User: The target is a bacterial addiction module toxin of the RelE/StbE family.

Target sequence: MRVFKNSWFQRFAKKEGITDEVLLEAVTRAEQGLIDADLGGGVIKQRIAKQGKGKSSGYRSIIIFKKGDKAFFVFGFPKNQRQNISEEELAAFKKLAKEVFKLSDELIVAAIANGTWIEVSIDE

Starting minibinder: QKLSKEQRAAIFTAKMGEAADAFDGSEESPKLFMAAVIKVVKDYLRAAKLNGLKDELEDEEEEEEQ

Computed backbone of the complex, before any changes:
């Protein structure tokens, strides 16, 4: 499984204290069928607990495009700021996901080189 | 010269990357970023409709067979 994030999400994760290890765990849970919300079109929403006292103390919702062996982190919000994404936002994410899933491995390499996607890896 | 579906997808996703860069580090503007995402998608679909690009407006079966 290869995992990516956009630059906005990288800054969101840094601000929220969400490490790359936590992101990889969220993808692993999705691979095991533990998906908090399957929004269709390869778009899923996962909850990430705040670090510290435990998962019940609060969480953030994150939006992931997942198909095949790839997962792309694209958006996130803390629960106290928003309850969910709108229908218009979801429709836009579904179209974006469809286009992201068209990218060949070669075009993903180019996108990493130009900063469109940032690959998440702990072992590298 | 016509761009392939894959090349058009790369251009479109690069525009989303530019939107992501535009809202770096300011206060969370999840709403501002999402508004930019929606605008980029709407502009892409409008351009596809004006140029008669069926592929960009409908699902492609050949993309799923790759």

All structures and binding outcomes here are computed rather than measured.

How does K5R+M34L compare with the starting design in affinity?

Expert: It is predicted to match it closely, so the starting design stays. Binder Leu34 lies against target Phe75, Glu89 and Phe93, just as methionine does. Binder Arg5 puts a positive charge near target Lys102, which the original lysine only grazes.

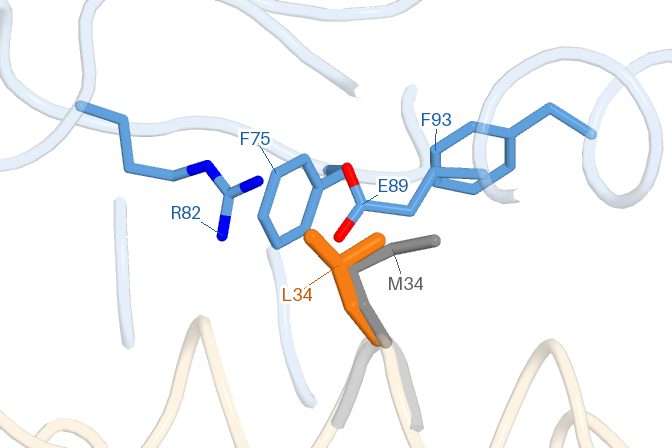
M34L is shown with the old side chain gray, the new one orange, and target residues including Phe75 and Phe93 blue. In every panel, a dashed line is a polar contact in that particular model; the text counts only contacts that most of the models share.

User: Is M16F+E27R a stronger or a weaker binder than the start?

Expert: Neither; predicted binding is equivalent, and the mutations are dropped. Binder Phe16 keeps methionine's contact with target Leu96 and adds Val74. Binder Glu27 only brushes target Lys15, and Arg27 finds no lasting partner.

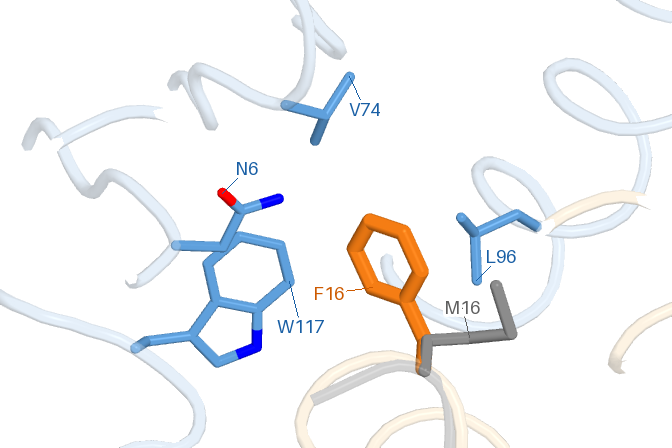
M16F is shown with target Val74 and Leu96.

User: Does binding survive A14K+P30E+L53Y intact?

Expert: Yes, and it is predicted to improve, making this the best design so far. In the binder's first helix, Lys14 reaches target Asn114, whereas alanine only grazes Thr116. In its second, Glu30 keeps proline's contacts with target Trp8 and Phe75 and adds a hydrogen bond to Gln83. Binder Tyr53 stays off the interface. The longer polar side chains may help, but their effects cannot be separated.

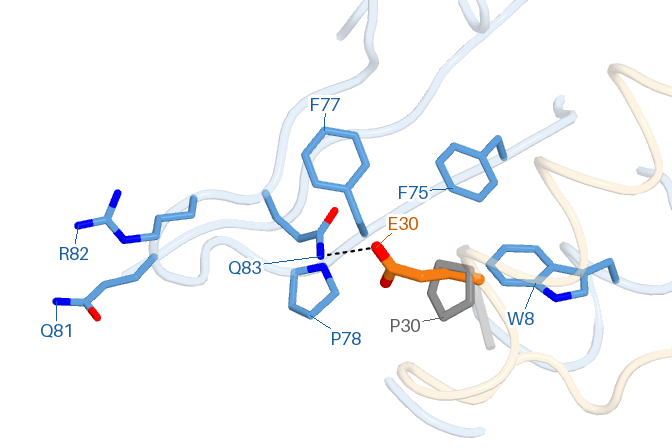
P30E is shown with target Trp8, Phe75 and Gln83.

User: How does E6Y+V41I compare with the best design so far?

Expert: It falls far short in the predictions, with no reliable bound arrangement. Binder Glu6 hydrogen-bonds to target Ser104, including its backbone, and binder Val41 rests against target Ala92 and Lys95. Losing the carboxylate or crowding the valine's site could be responsible.

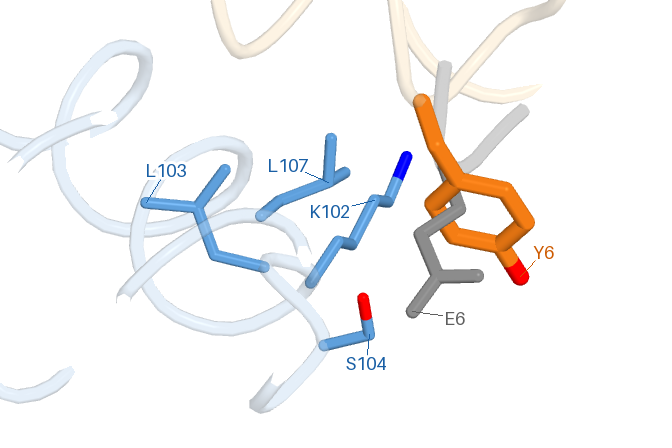
E6Y is shown with target Ser104 and Leu107.

User: Which better describes D24L+E27R+F33N, stronger or weaker?

Expert: Much weaker, as modelled, and its placement is uncertain. Binder Asp24 and Glu27 have little or no target contact, but Phe33 sits against target Trp8 and Phe75. A small, polar asparagine probably suits that aromatic patch poorly, though the other mutations may contribute.

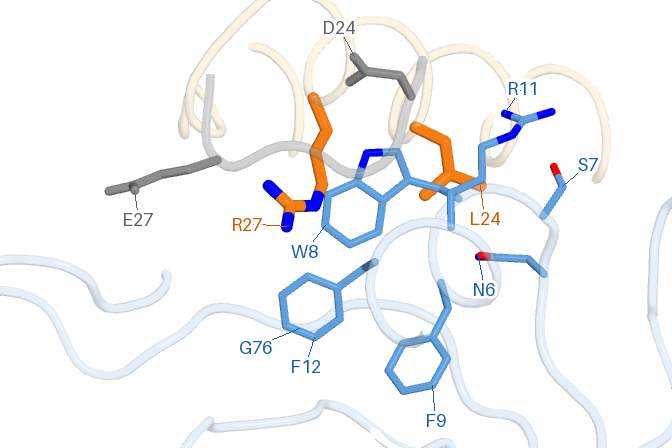
D24L and E27R are laid onto the earlier design's pose, with target Trp8, Arg11 and Phe12.

User: Does binding survive M16K+F23S?

Expert: No, it is predicted to weaken sharply, leaving no dependable pose. Binder Met16 touches target Leu96, a hydrophobic partner ill suited to a charged lysine. Binder Phe23 bonds to target Arg11 through its backbone, so serine might act indirectly by changing the loop's shape.

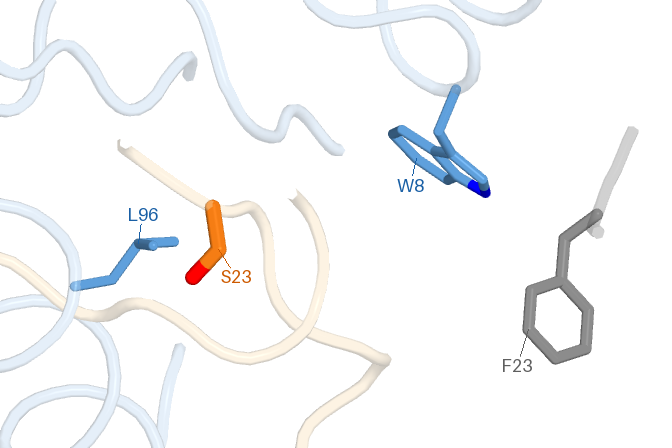
F23S is laid onto the earlier design's pose, with target Trp8 and Leu96.

User: How does T13V+M34L compare in affinity?

Expert: It is predicted to outperform the best design so far, and both mutations carry forward. Binder Val13 keeps threonine's contacts with target Glu99 and Val100 and adds Leu103 and Trp117. Replacing a hydroxyl with a methyl plausibly suits this largely nonpolar pocket. Binder Leu34 keeps methionine's partners, which points toward valine without isolating it.

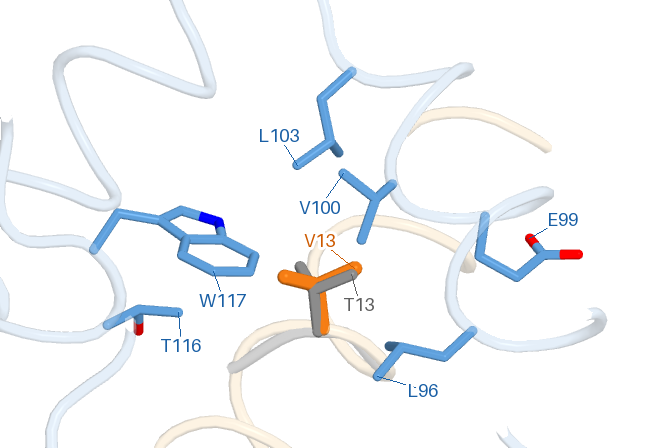
T13V is shown with target Val100, Leu103 and Trp117.

User: Is F12N+A22M+F33W+E58L stronger or weaker?

Expert: Far weaker by prediction, with no trustworthy complex. Two aromatic binder residues change at once: Phe12, against target Leu96 and Glu99, and Phe33, against target Trp8 and Phe75. Asparagine gives up nonpolar surface, and tryptophan may be too bulky. Binder Ala22 only skims target Arg11, and binder Glu58 has no steady partner.

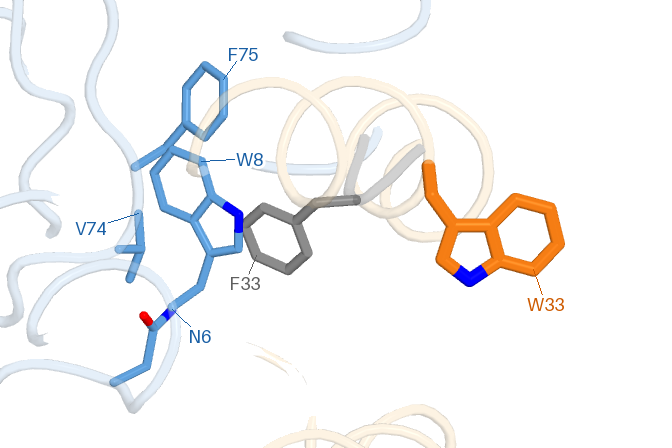
F33W is laid onto the earlier design's pose, with target Trp8 and Phe75.

User: Does binding survive K49R+D59E+E63L+E65N intact?

Expert: Yes, modelled binding improves, and all four are kept. In the binder's third helix, Asp59 pairs with target Lys98, while the longer Glu59 forms salt bridges with Lys95 and Lys102 and still touches Lys98. Binder Leu63 gains a contact with target Lys95; binder positions 49 and 65 remain unengaged. Better coverage of these lysines may outweigh the nearby negative charge of target Glu99.

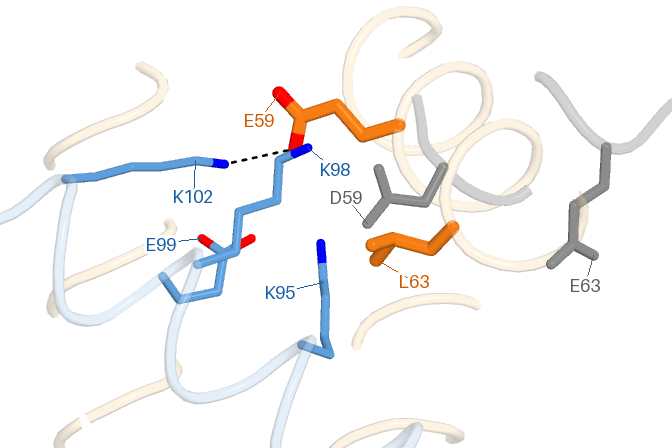
D59E and E63L are shown with target Lys95, Lys98 and Lys102.

User: How does S26T+E27D+E59D+L63K compare with that design?

Expert: Its predicted affinity falls short. Binder Asp59 bridges only to target Lys98, and Lys63 loses leucine's contact with target Lys95. Binder Thr26 still touches target Lys15, while binder Asp27 approaches the like charge of target Glu16. The result fits the idea that the lysine patch rewards reach and nonpolar contact.

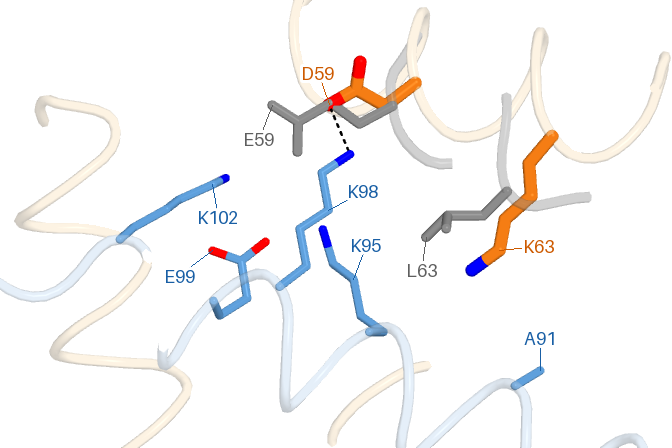
E59D and L63K are shown with target Lys95, Lys98 and Lys102.

User: Which describes L34Y, a stronger binder or a weaker one?

Expert: A much weaker one, as computed. Binder Tyr34 retains leucine's contacts with target Phe75, Glu89 and Phe93 and adds Arg82. However, binder Glu30 leaves target Trp8, and binder Glu56 loses a salt bridge to target Lys95. The large ring probably fits poorly and shifts the interface.

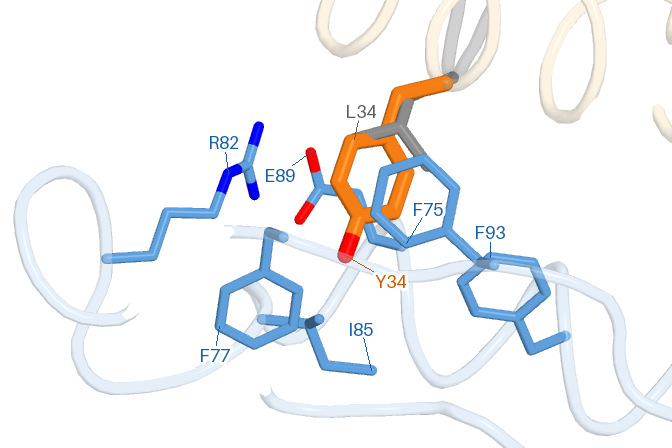
L34Y is shown with target Phe75, Arg82, Glu89 and Phe93.

User: Does binding survive K5W+V13F?

Expert: No, predicted binding drops steeply. Binder Trp5 gains a hydrogen bond to target Glu99, but Phe13 trades target Trp117 for Leu96, and binder Glu6 loses its bonds to target Ser104. The added bulk may push the first helix out of position.

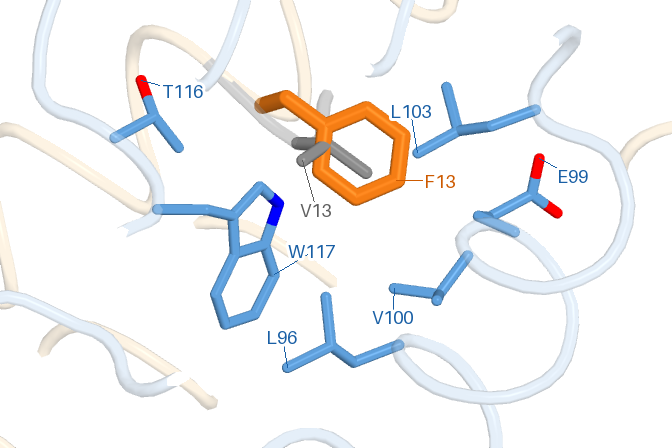
V13F is shown with target Leu96, Val100, Leu103 and Trp117.

User: How does E60F compare with the best design so far?

Expert: It outperforms it in the predictions and takes its place. Binder Glu60 scarcely meets target Lys95, whereas Phe60 lies against it. Lysine has a long hydrocarbon stem, and covering it may more than repay the salt bridges that binder Glu56 loses with target Lys95 and Lys102.

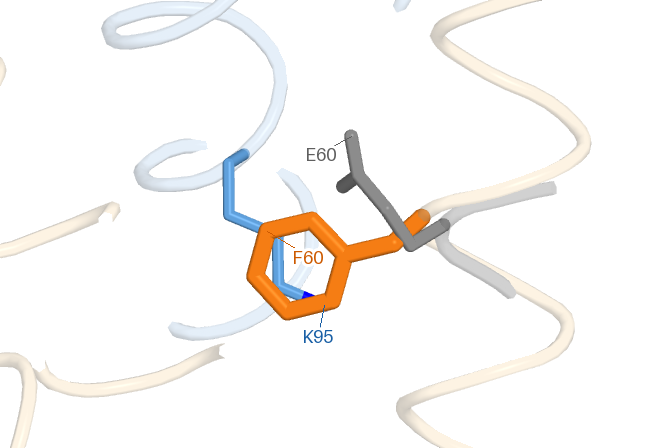
E60F is shown with target Lys95.

User: Is A20H+L34H stronger or weaker?

Expert: It is expected to be far weaker. Binder Ala20 nestles against target Asn6 and Trp8, with a backbone-to-backbone hydrogen bond to Trp8. His20 touches target Trp8 and Phe75 but lacks that bond. Binder His34 loses leucine's packing against target Phe75 and Phe93. Histidine may be too large at the first site and too polar at the second.

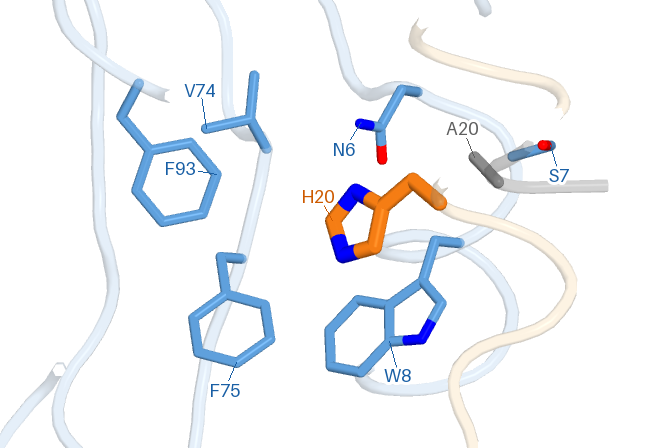
A20H is shown with target Asn6, Trp8 and Phe75.

User: Does binding survive K5R+Y44K intact?

Expert: Yes, and it is predicted to improve, so both mutations stay. Binder Lys44 replaces tyrosine's hydrogen bond to target Glu99 with a salt bridge. Binder Arg5, where lysine has no steady contact, also pairs with Glu99, despite the nearby target Lys95 and Lys102. Binder Glu62 gains a bridge to target Lys98. Charge pairing is a plausible cause, but K5R brings no gain alongside M34L, so any benefit from it may depend on context.

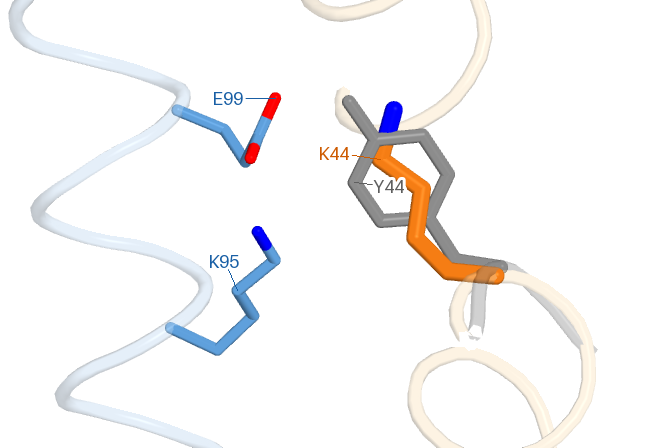
Y44K is shown with target Lys95 and Glu99.

User: How does I38Y+E59Y+F60D+L63W compare in affinity?

Expert: It is predicted to fall far short, with no credible docking. The mutations replace binder Ile38, against target Glu88 and Glu89, along with three residues that engage target Lys95. Lost salt bridges, lost packing and added bulk are all possible causes.

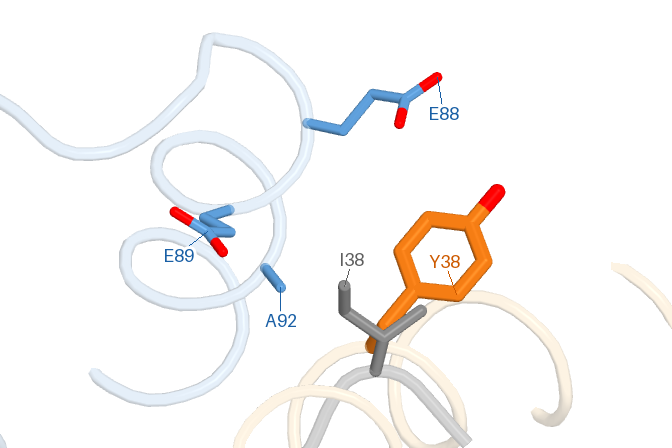
I38Y is shown with target Glu88, Glu89 and Ala92.

User: Which better describes E30I+L34M, stronger or weaker?

Expert: Weaker, as modelled. Binder Ile30 keeps target Trp8 and Phe75 and adds Phe77, but gives up glutamate's salt bridge to Arg82. Binder Met34 has the same partners as leucine, so the lost charge pair is the likelier explanation.

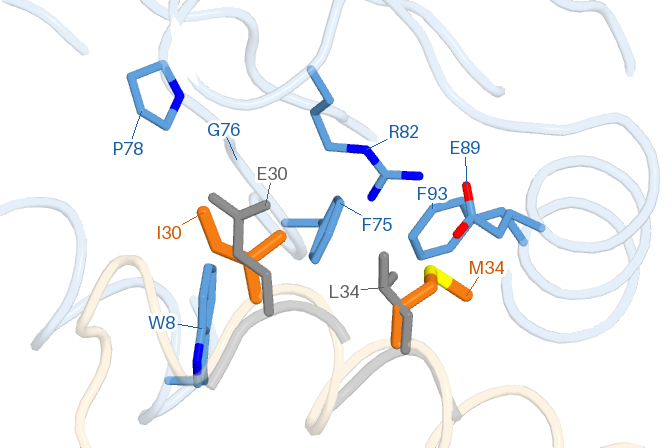
E30I and L34M are shown with target Trp8, Phe75, Arg82 and Phe93.

User: Does binding survive A9E+F60L?

Expert: No, it weakens greatly in the predictions. Binder Ala9 fits against target Glu99 and Lys102, whereas Glu9 meets target Leu103 and Leu107, perhaps displaced by its size and charge. Binder Arg5 loses its bridge to target Glu99, and binder Leu60 only grazes target Lys95, where phenylalanine packs.

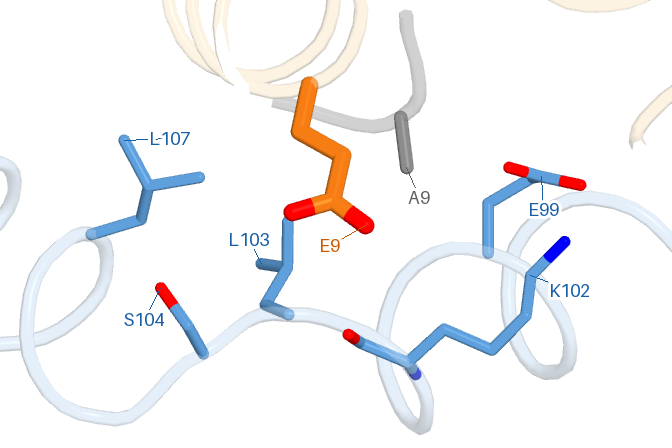
A9E is shown with target Glu99, Lys102, Leu103 and Leu107.

User: How does L34P compare with the best design so far?

Expert: Its computed affinity falls short. Binder Pro34 keeps target Phe75 and Glu89 but misses Phe93, and binder Glu30 comes off target Phe75. Proline is shorter than leucine and lacks a backbone NH, so it may both underfill the site and distort the helix.

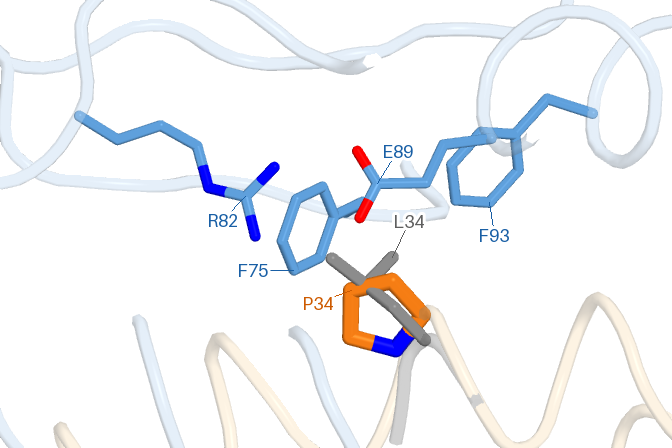
L34P is shown with target Phe75, Glu89 and Phe93.

User: Which design is best overall?

Expert: The one produced by the K5R+Y44K step. It carries K5R+T13V+A14K+P30E+M34L+Y44K+K49R+L53Y+D59E+E60F+E63L+E65N and is predicted to bind far better than the start, with a confidently modelled interface.

Final sequence: QKLSREQRAAIFVKKMGEAADAFDGSEESEKLFLAAVIKVVKDKLRAARLNGYKDELEEFEELENQ

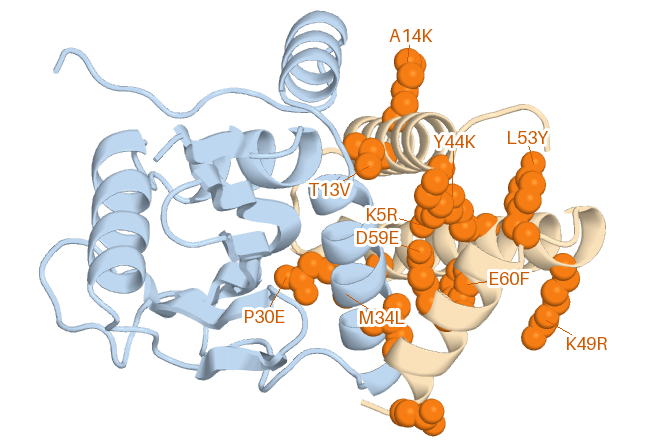
The final complex shows the target in pale blue and the binder in pale orange, with side chains that differ from the start as orange spheres.

User: What does this target want from a binder?

Expert: The predictions favor closely fitted nonpolar side chains bordered by matched charges, though most positions are judged from combined mutations. Along target Leu96 to Leu107, they favor a small Ala9, a compact Val13, hydrophobic Phe12 and Met16, and a hydrogen-bonding Glu6 on the binder. Around target Trp8, Phe75 and Phe93, they favor binder Ala20, Phe33 and leucine or methionine at 34, with Glu30 reaching the polar rim. The target's Lys95, Lys98 and Lys102 patch suits a long acidic residue at binder position 59 and nonpolar Phe60 and Leu63, while target Glu99 suits positive charges at binder positions 5 and 44.

The clearest things to avoid are tyrosine and proline at binder position 34. With less certainty, the predictions also disfavor bulk at 9, 13 and 20, polar replacements at 12, 16 and 33, and loss of the glutamates at 6, 30 and 59.